# Mutating an antibody Fv against a Methylobacterium DUF6894 protein

A glutamate in a loop just beyond a helix marked the site on this target, a DUF6894 domain-containing protein from Methylobacterium. Both chains of the starting Fv touched it, and hydrophobic and acidic residues lay nearby.

Target: MPQRYFFRLVHAETVIEDPTGVVADDLDQALVEALAAIAELRTEGELPGDAGDWQLEIKDEAGILLSTLHLD

Starting Fv: VH: DVQLQESGPSLVKPSQTLSLTCSVTGDPSKIKSISWIRKFPGNRLEYMGYVFKQGMIFYNPSLKSRISITRDTSKNQYYLDLNSVTTEDTATYYCANPLRGYWGQGTLVTVSA VL: DIVLTQSPATLSVTPGNSVSLSCRASQSISSYLHWYQQKSHESPRLLIKYASTLESGIPSRFSGSGSGTDFTLSINSVETEDFGMYFCQQNYELPMTFGGGTKLEIK

All structures, and every verdict on whether binding rose, fell or held, came from computation rather than measurement. Binder residues are marked VH or VL and numbered sequentially along each chain; unmarked residues, such as that glutamate, Glu46, are the target's. Each mutant was built on and compared with the running best, initially the starting Fv.

## VH Lys32Tyr/VH Leu99Ser/VL Asn91Leu

VH Lys32 lay against Glu40 and Glu44, VH Leu99 touched Gly45, and VL Asn91 hydrogen-bonded to the backbone of Gly45 and Gly49. Predicted affinity was far lower. No reliable pose emerged, but losing a positive charge beside the acidic helix and a polar side chain beside the loop could both have hurt.

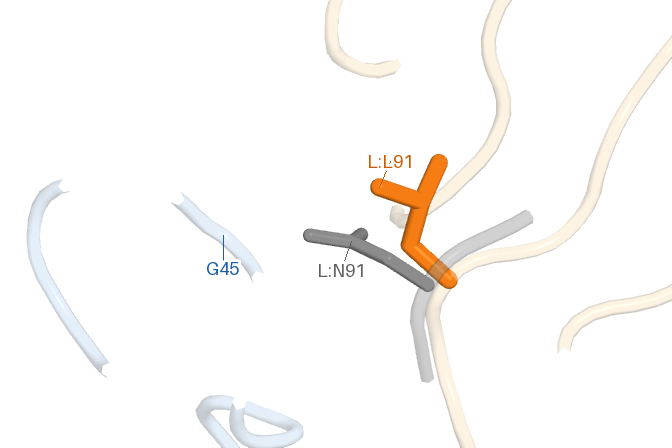
VL Asn91Leu near Gly45, with the old side chain gray, the new one orange and the target blue. These views use one predicted model apiece and draw its polar contacts as dashes; the description keeps to bonds found in a majority of the models.

## VH Phe58Ile/VL Glu93Asn

VH Phe58 rested on Thr14 and Ile16 of a target strand, while VL Glu93 sat near the like-charged Asp50. The mutant was a much poorer predicted binder. It could not be placed confidently, leaving the cause unclear.

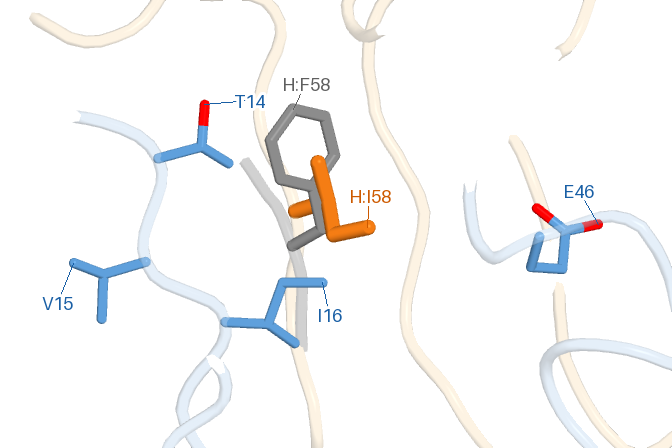
VH Phe58Ile with Thr14, Val15, Ile16 and Glu46.

## VH Asn97Asp/VL Tyr92Phe

VH Asn97 hydrogen-bonded to Glu44, and VL Tyr92 met Gly49 and Asp50 through packing and backbone hydrogen bonds. Predicted affinity was essentially unchanged, and the starting Fv stayed. VL Phe92 kept those contacts without the hydroxyl. VH Asp97 brought negative charge near Glu46, perhaps offset by a new salt bridge from VH Lys53 to Glu40.

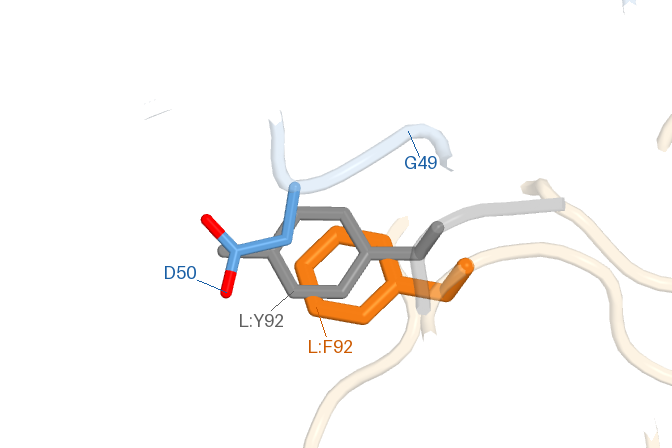
VL Tyr92Phe beside Gly49 and Asp50.

## VH Ile57Leu/VL Met96Glu

VH Ile57 paired its backbone with Glu17 and touched Pro19; VL Met96 packed against Glu46. This mutant was predicted to bind far more tightly and became the running best. VH Leu57 kept both contacts, VH Phe52 reached Glu46, and VH Gln54 bonded to the Ala37 backbone. Yet VL Glu96 put like charge beside Glu46, which lost its bond to VH Ser33. The contacts did not explain so large a gain.

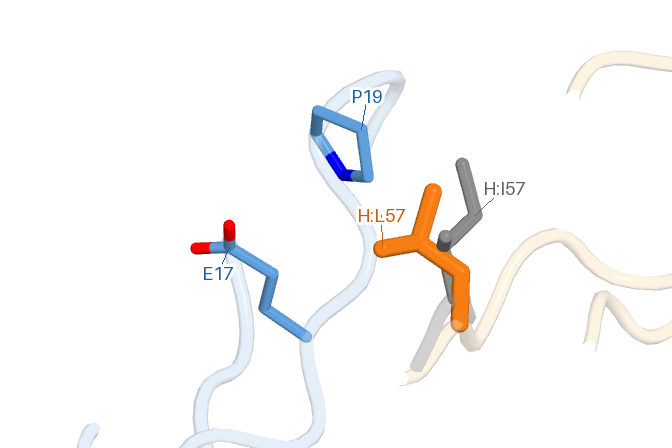
VH Ile57Leu beside Glu17 and Pro19.

## VH Phe52His/VH Met56Glu

In CDR-H2, VH Phe52 covered Glu40, Leu41, Glu44 and Glu46, and VH Met56 contacted Leu9, Ile16, Glu17, Asp18 and Leu41. Predicted affinity came out much lower. VH His52 hydrogen-bonded to Glu40 but covered less surface. VH Glu56 placed a carboxylate against Phe7 and Leu41, close to Asp18, probably incurring both desolvation and repulsion.

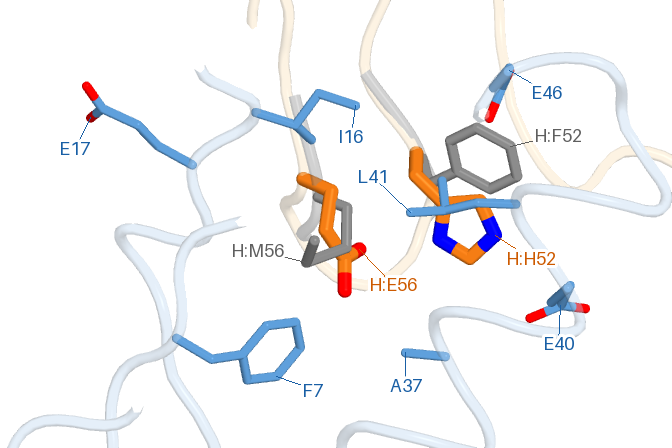
VH Met56Glu and VH Phe52His among Phe7, Ile16, Glu40 and Leu41.

## VL Glu93Lys/VL Leu94Phe

In CDR-L3, VL Glu93 neighboured Asp50, and VL Leu94 nestled against Thr14, Ile16, Pro48 and Trp54. The pair gave a far poorer predicted binder. VL Lys93 touched Asp50 without forming a salt bridge. VL Phe94 found only the leucine's partners, so its rigid ring may have fitted less well.

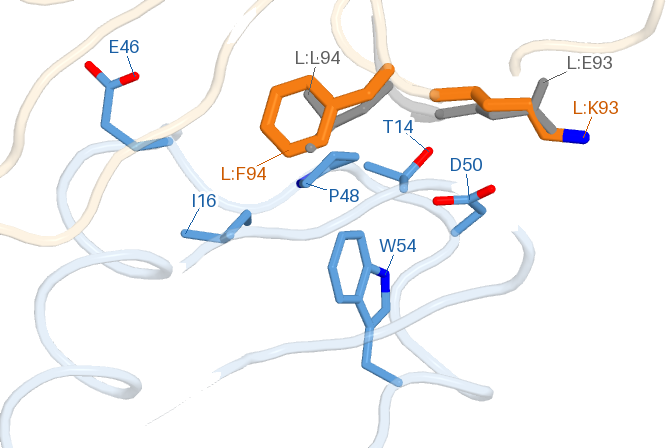
VL Leu94Phe and VL Glu93Lys with Thr14, Ile16, Pro48, Asp50 and Trp54.

## VH Met56Trp/VL Tyr32Trp/VL Glu93Leu

VH Met56 sat between the target's strands and helix, VL Tyr32 touched Gly49, and VL Glu93 lay near Asp50. The mutant was predicted to bind far more weakly. VL Trp32 still touched Gly49, and VL Leu93 met Asp50. VH Trp56 additionally reached Phe7 and Ala37, but VH Gln54 lost its hold on Ala37, suggesting that the indole crowded the pocket.

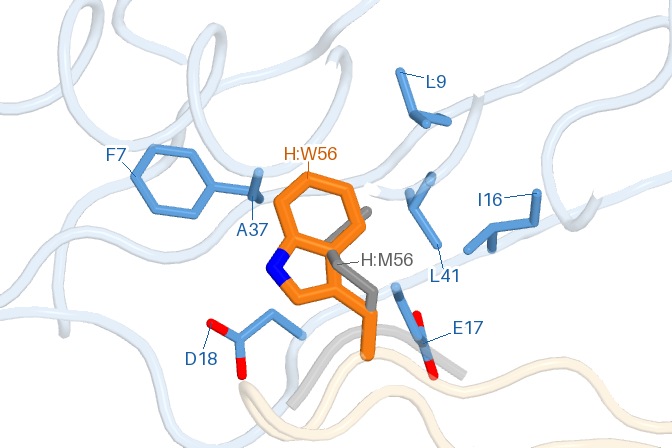
VH Met56Trp amid Phe7, Leu9, Ile16, Ala37 and Leu41.

## VH Phe52Gln/VH Met56Phe/VL Glu96Phe

VH Phe52 lay along the helix, VH Met56 occupied the pocket by Leu9, Ile16 and Leu41, and VL Glu96 faced Glu46. Predicted affinity was higher, and all three mutations were carried forward. VH Phe56 extended the packing to Phe7, Ala37 and Ile38, VH Gln52 hydrogen-bonded to Glu40, and VL Phe96 packed against Glu46 and Pro48. Fuller hydrophobic burial and relief of charge repulsion were plausible, inseparable contributors.

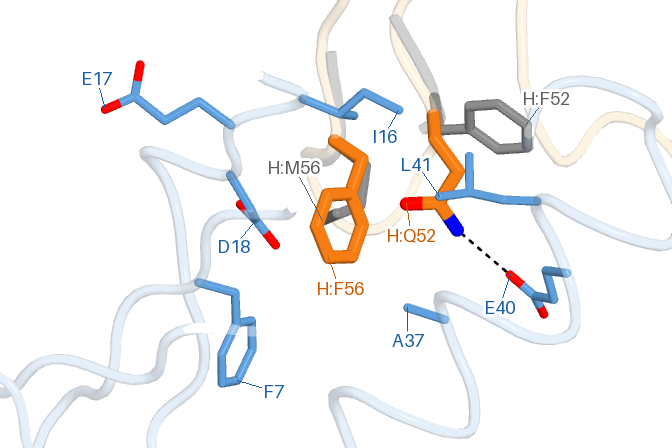
VH Met56Phe and VH Phe52Gln with Phe7, Ile16, Ala37, Glu40 and Leu41.

## VH Phe56Gly/VH Leu57Gly

VH Phe56 filled the hydrophobic pocket, and VH Leu57 paired its backbone with Glu17. The result was a much poorer predicted binder. VH Gly57 preserved that pairing, but VH Gly56 only grazed Glu17 and Asp18. The vacated pocket and a floppier CDR-H2 were likely causes.

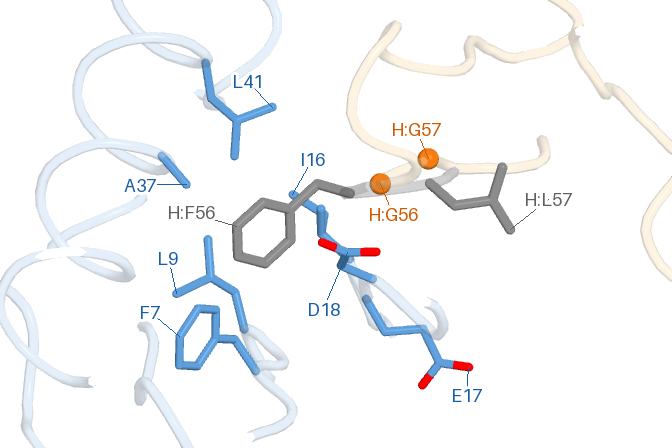
VH Phe56Gly and VH Leu57Gly near Phe7, Leu9, Ile16, Glu17 and Leu41.

## VH Tyr50Phe/VH Phe58Gln/VL Tyr92Phe

VH Tyr50 packed against Leu41 and Glu46 and bonded to the Glu46 backbone. VH Phe58 by now only brushed Val15, and VL Tyr92 adjoined Gly49 and Asp50. Predicted affinity held about level, so the running best stood. VH Phe50 kept the packing without the bond, VH Gln58 stayed peripheral, and VL Phe92 retained its contacts. Neither hydroxyl appeared essential.

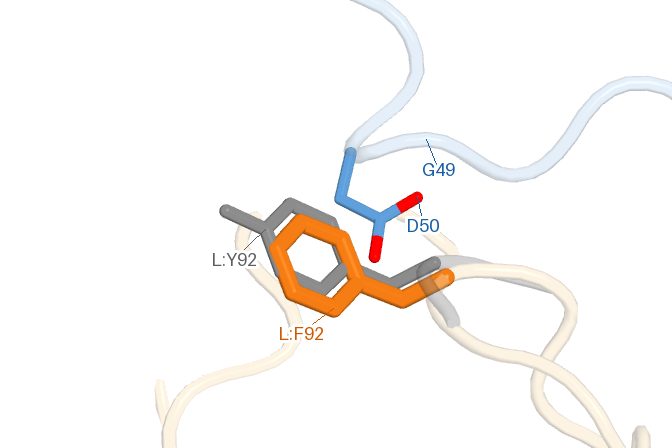
VL Tyr92Phe next to Gly49 and Asp50.

## VH Ser33Thr/VH Leu57Ile

VH Ser33 hydrogen-bonded to Glu46, and VH Leu57 to the Glu17 backbone. This was a better predicted binder and became the running best. VH Thr33 bonded to Glu44 through side chain and backbone and packed against Glu46, which gained bonds from VH Ser35 and VH Tyr47. The restored VH Ile57 kept its pairing and touched Pro19. The richer polar network may have helped, though neither mutation was tested alone.

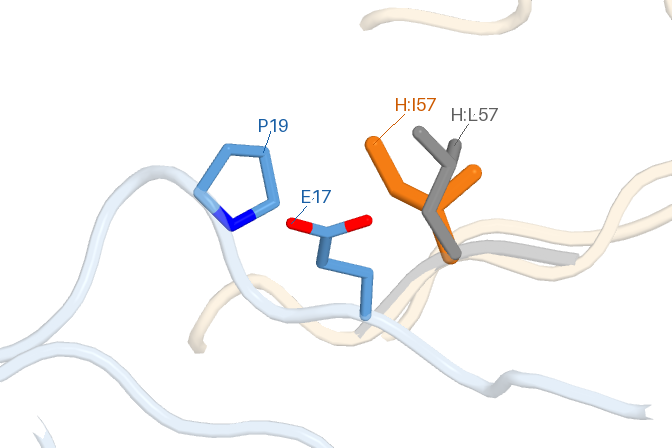
VH Leu57Ile next to Glu17 and Pro19.

## VH Phe56Ser/VL Leu94Asp

VH Phe56 and VL Leu94 occupied hydrophobic patches that shared Ile16. Predicted affinity was far lower. No dependable pose was found; small polar side chains presumably could not replace the nonpolar packing.

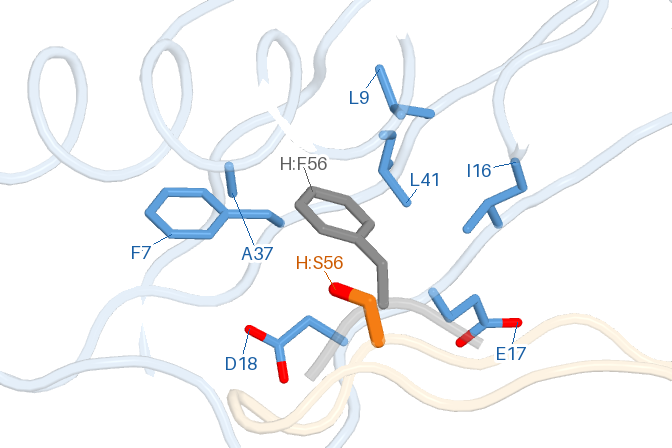
VH Phe56Ser with Phe7, Leu9, Ile16, Ala37 and Leu41.

## VH Thr33Ser/VL Glu93Gly/VL Phe96Ala

VH Thr33 engaged Glu44 and Glu46, VL Glu93 sat near Asp50, and VL Phe96 covered Glu46 and Pro48. The mutant was predicted to bind more weakly. VH Ser33 bonded only to Glu46, which lost its bonds from VH Ser35 and VH Tyr47. VL Gly93 scarcely reached Pro48, and VL Ala96 made no lasting contact. Thinner support around Glu46 probably contributed.

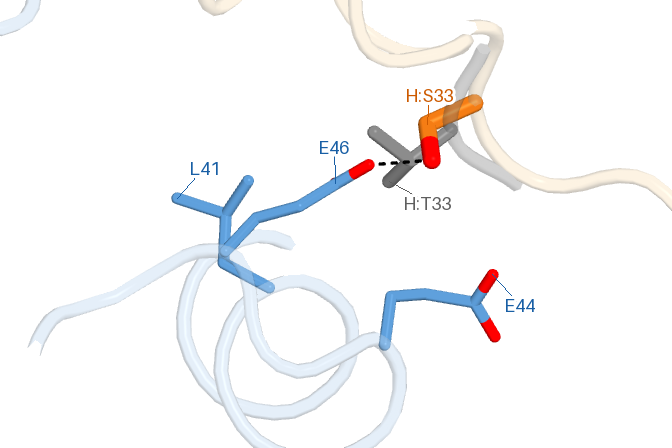
VH Thr33Ser near Leu41, Glu44 and Glu46.

## VH Phe56Leu/VL Tyr92Asn

VH Phe56 reached Phe7, Leu9 and Ile38 in the pocket, while VL Tyr92 lay against Gly49 and Asp50. Predicted affinity was lower. VH Leu56 fell short of those pocket residues, and VL Asn92 kept the backbone bonds but traded packing for another bond to Asp50. Either missing ring could have accounted for the loss.

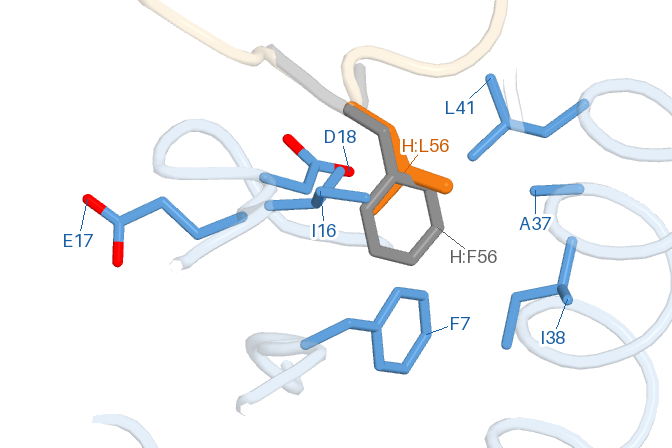
VH Phe56Leu among Phe7, Ile16, Ala37, Ile38 and Leu41.

## VH Phe56Tyr/VL Leu94Met

VH Phe56 was surrounded mostly by nonpolar side chains, and VL Leu94 touched Thr14, Ile16, Pro48 and Trp54. The mutant was a poorer predicted binder. Both replacements kept their partners, and VH Tyr56 added a bond to the Ala34 backbone. The contacts showed no cause, though burying a hydroxyl or ordering a flexible methionine may have been costly.

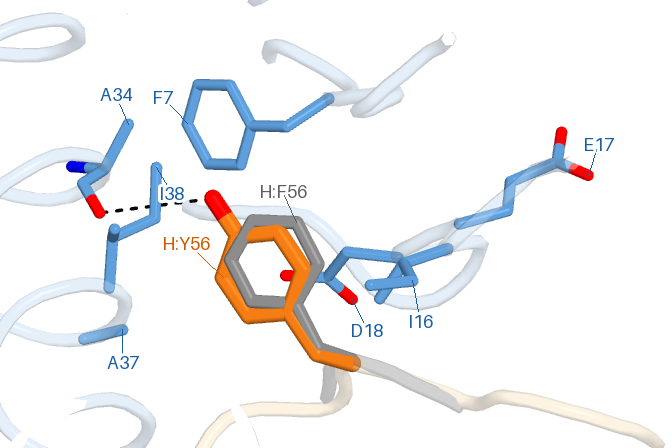
VH Phe56Tyr with Phe7, Ile16, Ala34, Ala37 and Ile38.

## The best design

The overall best carried VH Ser33Thr/VH Phe52Gln/VH Met56Phe/VL Met96Phe, with VH Ile57 back as it began. It had a confidently modelled interface and a far higher predicted affinity than the starting Fv.

Best Fv: VH: DVQLQESGPSLVKPSQTLSLTCSVTGDPSKIKTISWIRKFPGNRLEYMGYVQKQGFIFYNPSLKSRISITRDTSKNQYYLDLNSVTTEDTATYYCANPLRGYWGQGTLVTVSA VL: DIVLTQSPATLSVTPGNSVSLSCRASQSISSYLHWYQQKSHESPRLLIKYASTLESGIPSRFSGSGSGTDFTLSINSVETEDFGMYFCQQNYELPFTFGGGTKLEIK

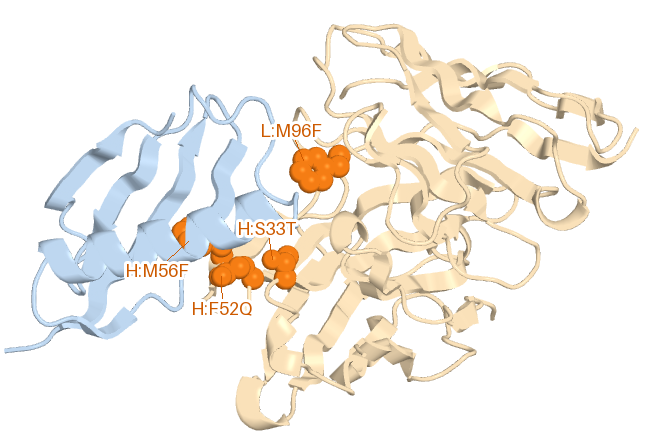
The whole final complex, with the target pale blue, the binder pale orange and side chains that differ from the start as orange spheres.

## What this target wants

Mutations always came in groups, so these preferences are inferences. The predictions favored phenylalanine at VH 56, filling the pocket lined by Phe7, Leu9, Ile16, Ala37, Ile38 and Leu41, and leucine at VL 94 against Pro48 and Trp54. Mutants with smaller, bulkier or more polar replacements for these residues fared worse.

Along the acidic Glu40, Glu44 and Glu46, the predictions favored hydrogen-bond donors such as VH Thr33 and VH Gln52, supported by VH Ser35, VH Tyr47, VH Lys32 and the salt bridge from VH Arg100. Phenylalanine suited VL 96, although glutamate also appeared there in a much improved mutant. Backbone bonds from VH 57 (isoleucine or leucine), VL Asn91 and VL 92 (tyrosine or phenylalanine) tied down the target's strand and loop.

The predictions argued against emptying, overfilling or charging the hydrophobic patches. They also gave no support for removing an apparent repulsion on sight: every mutant that replaced VL Glu93 beside Asp50 had lower predicted affinity.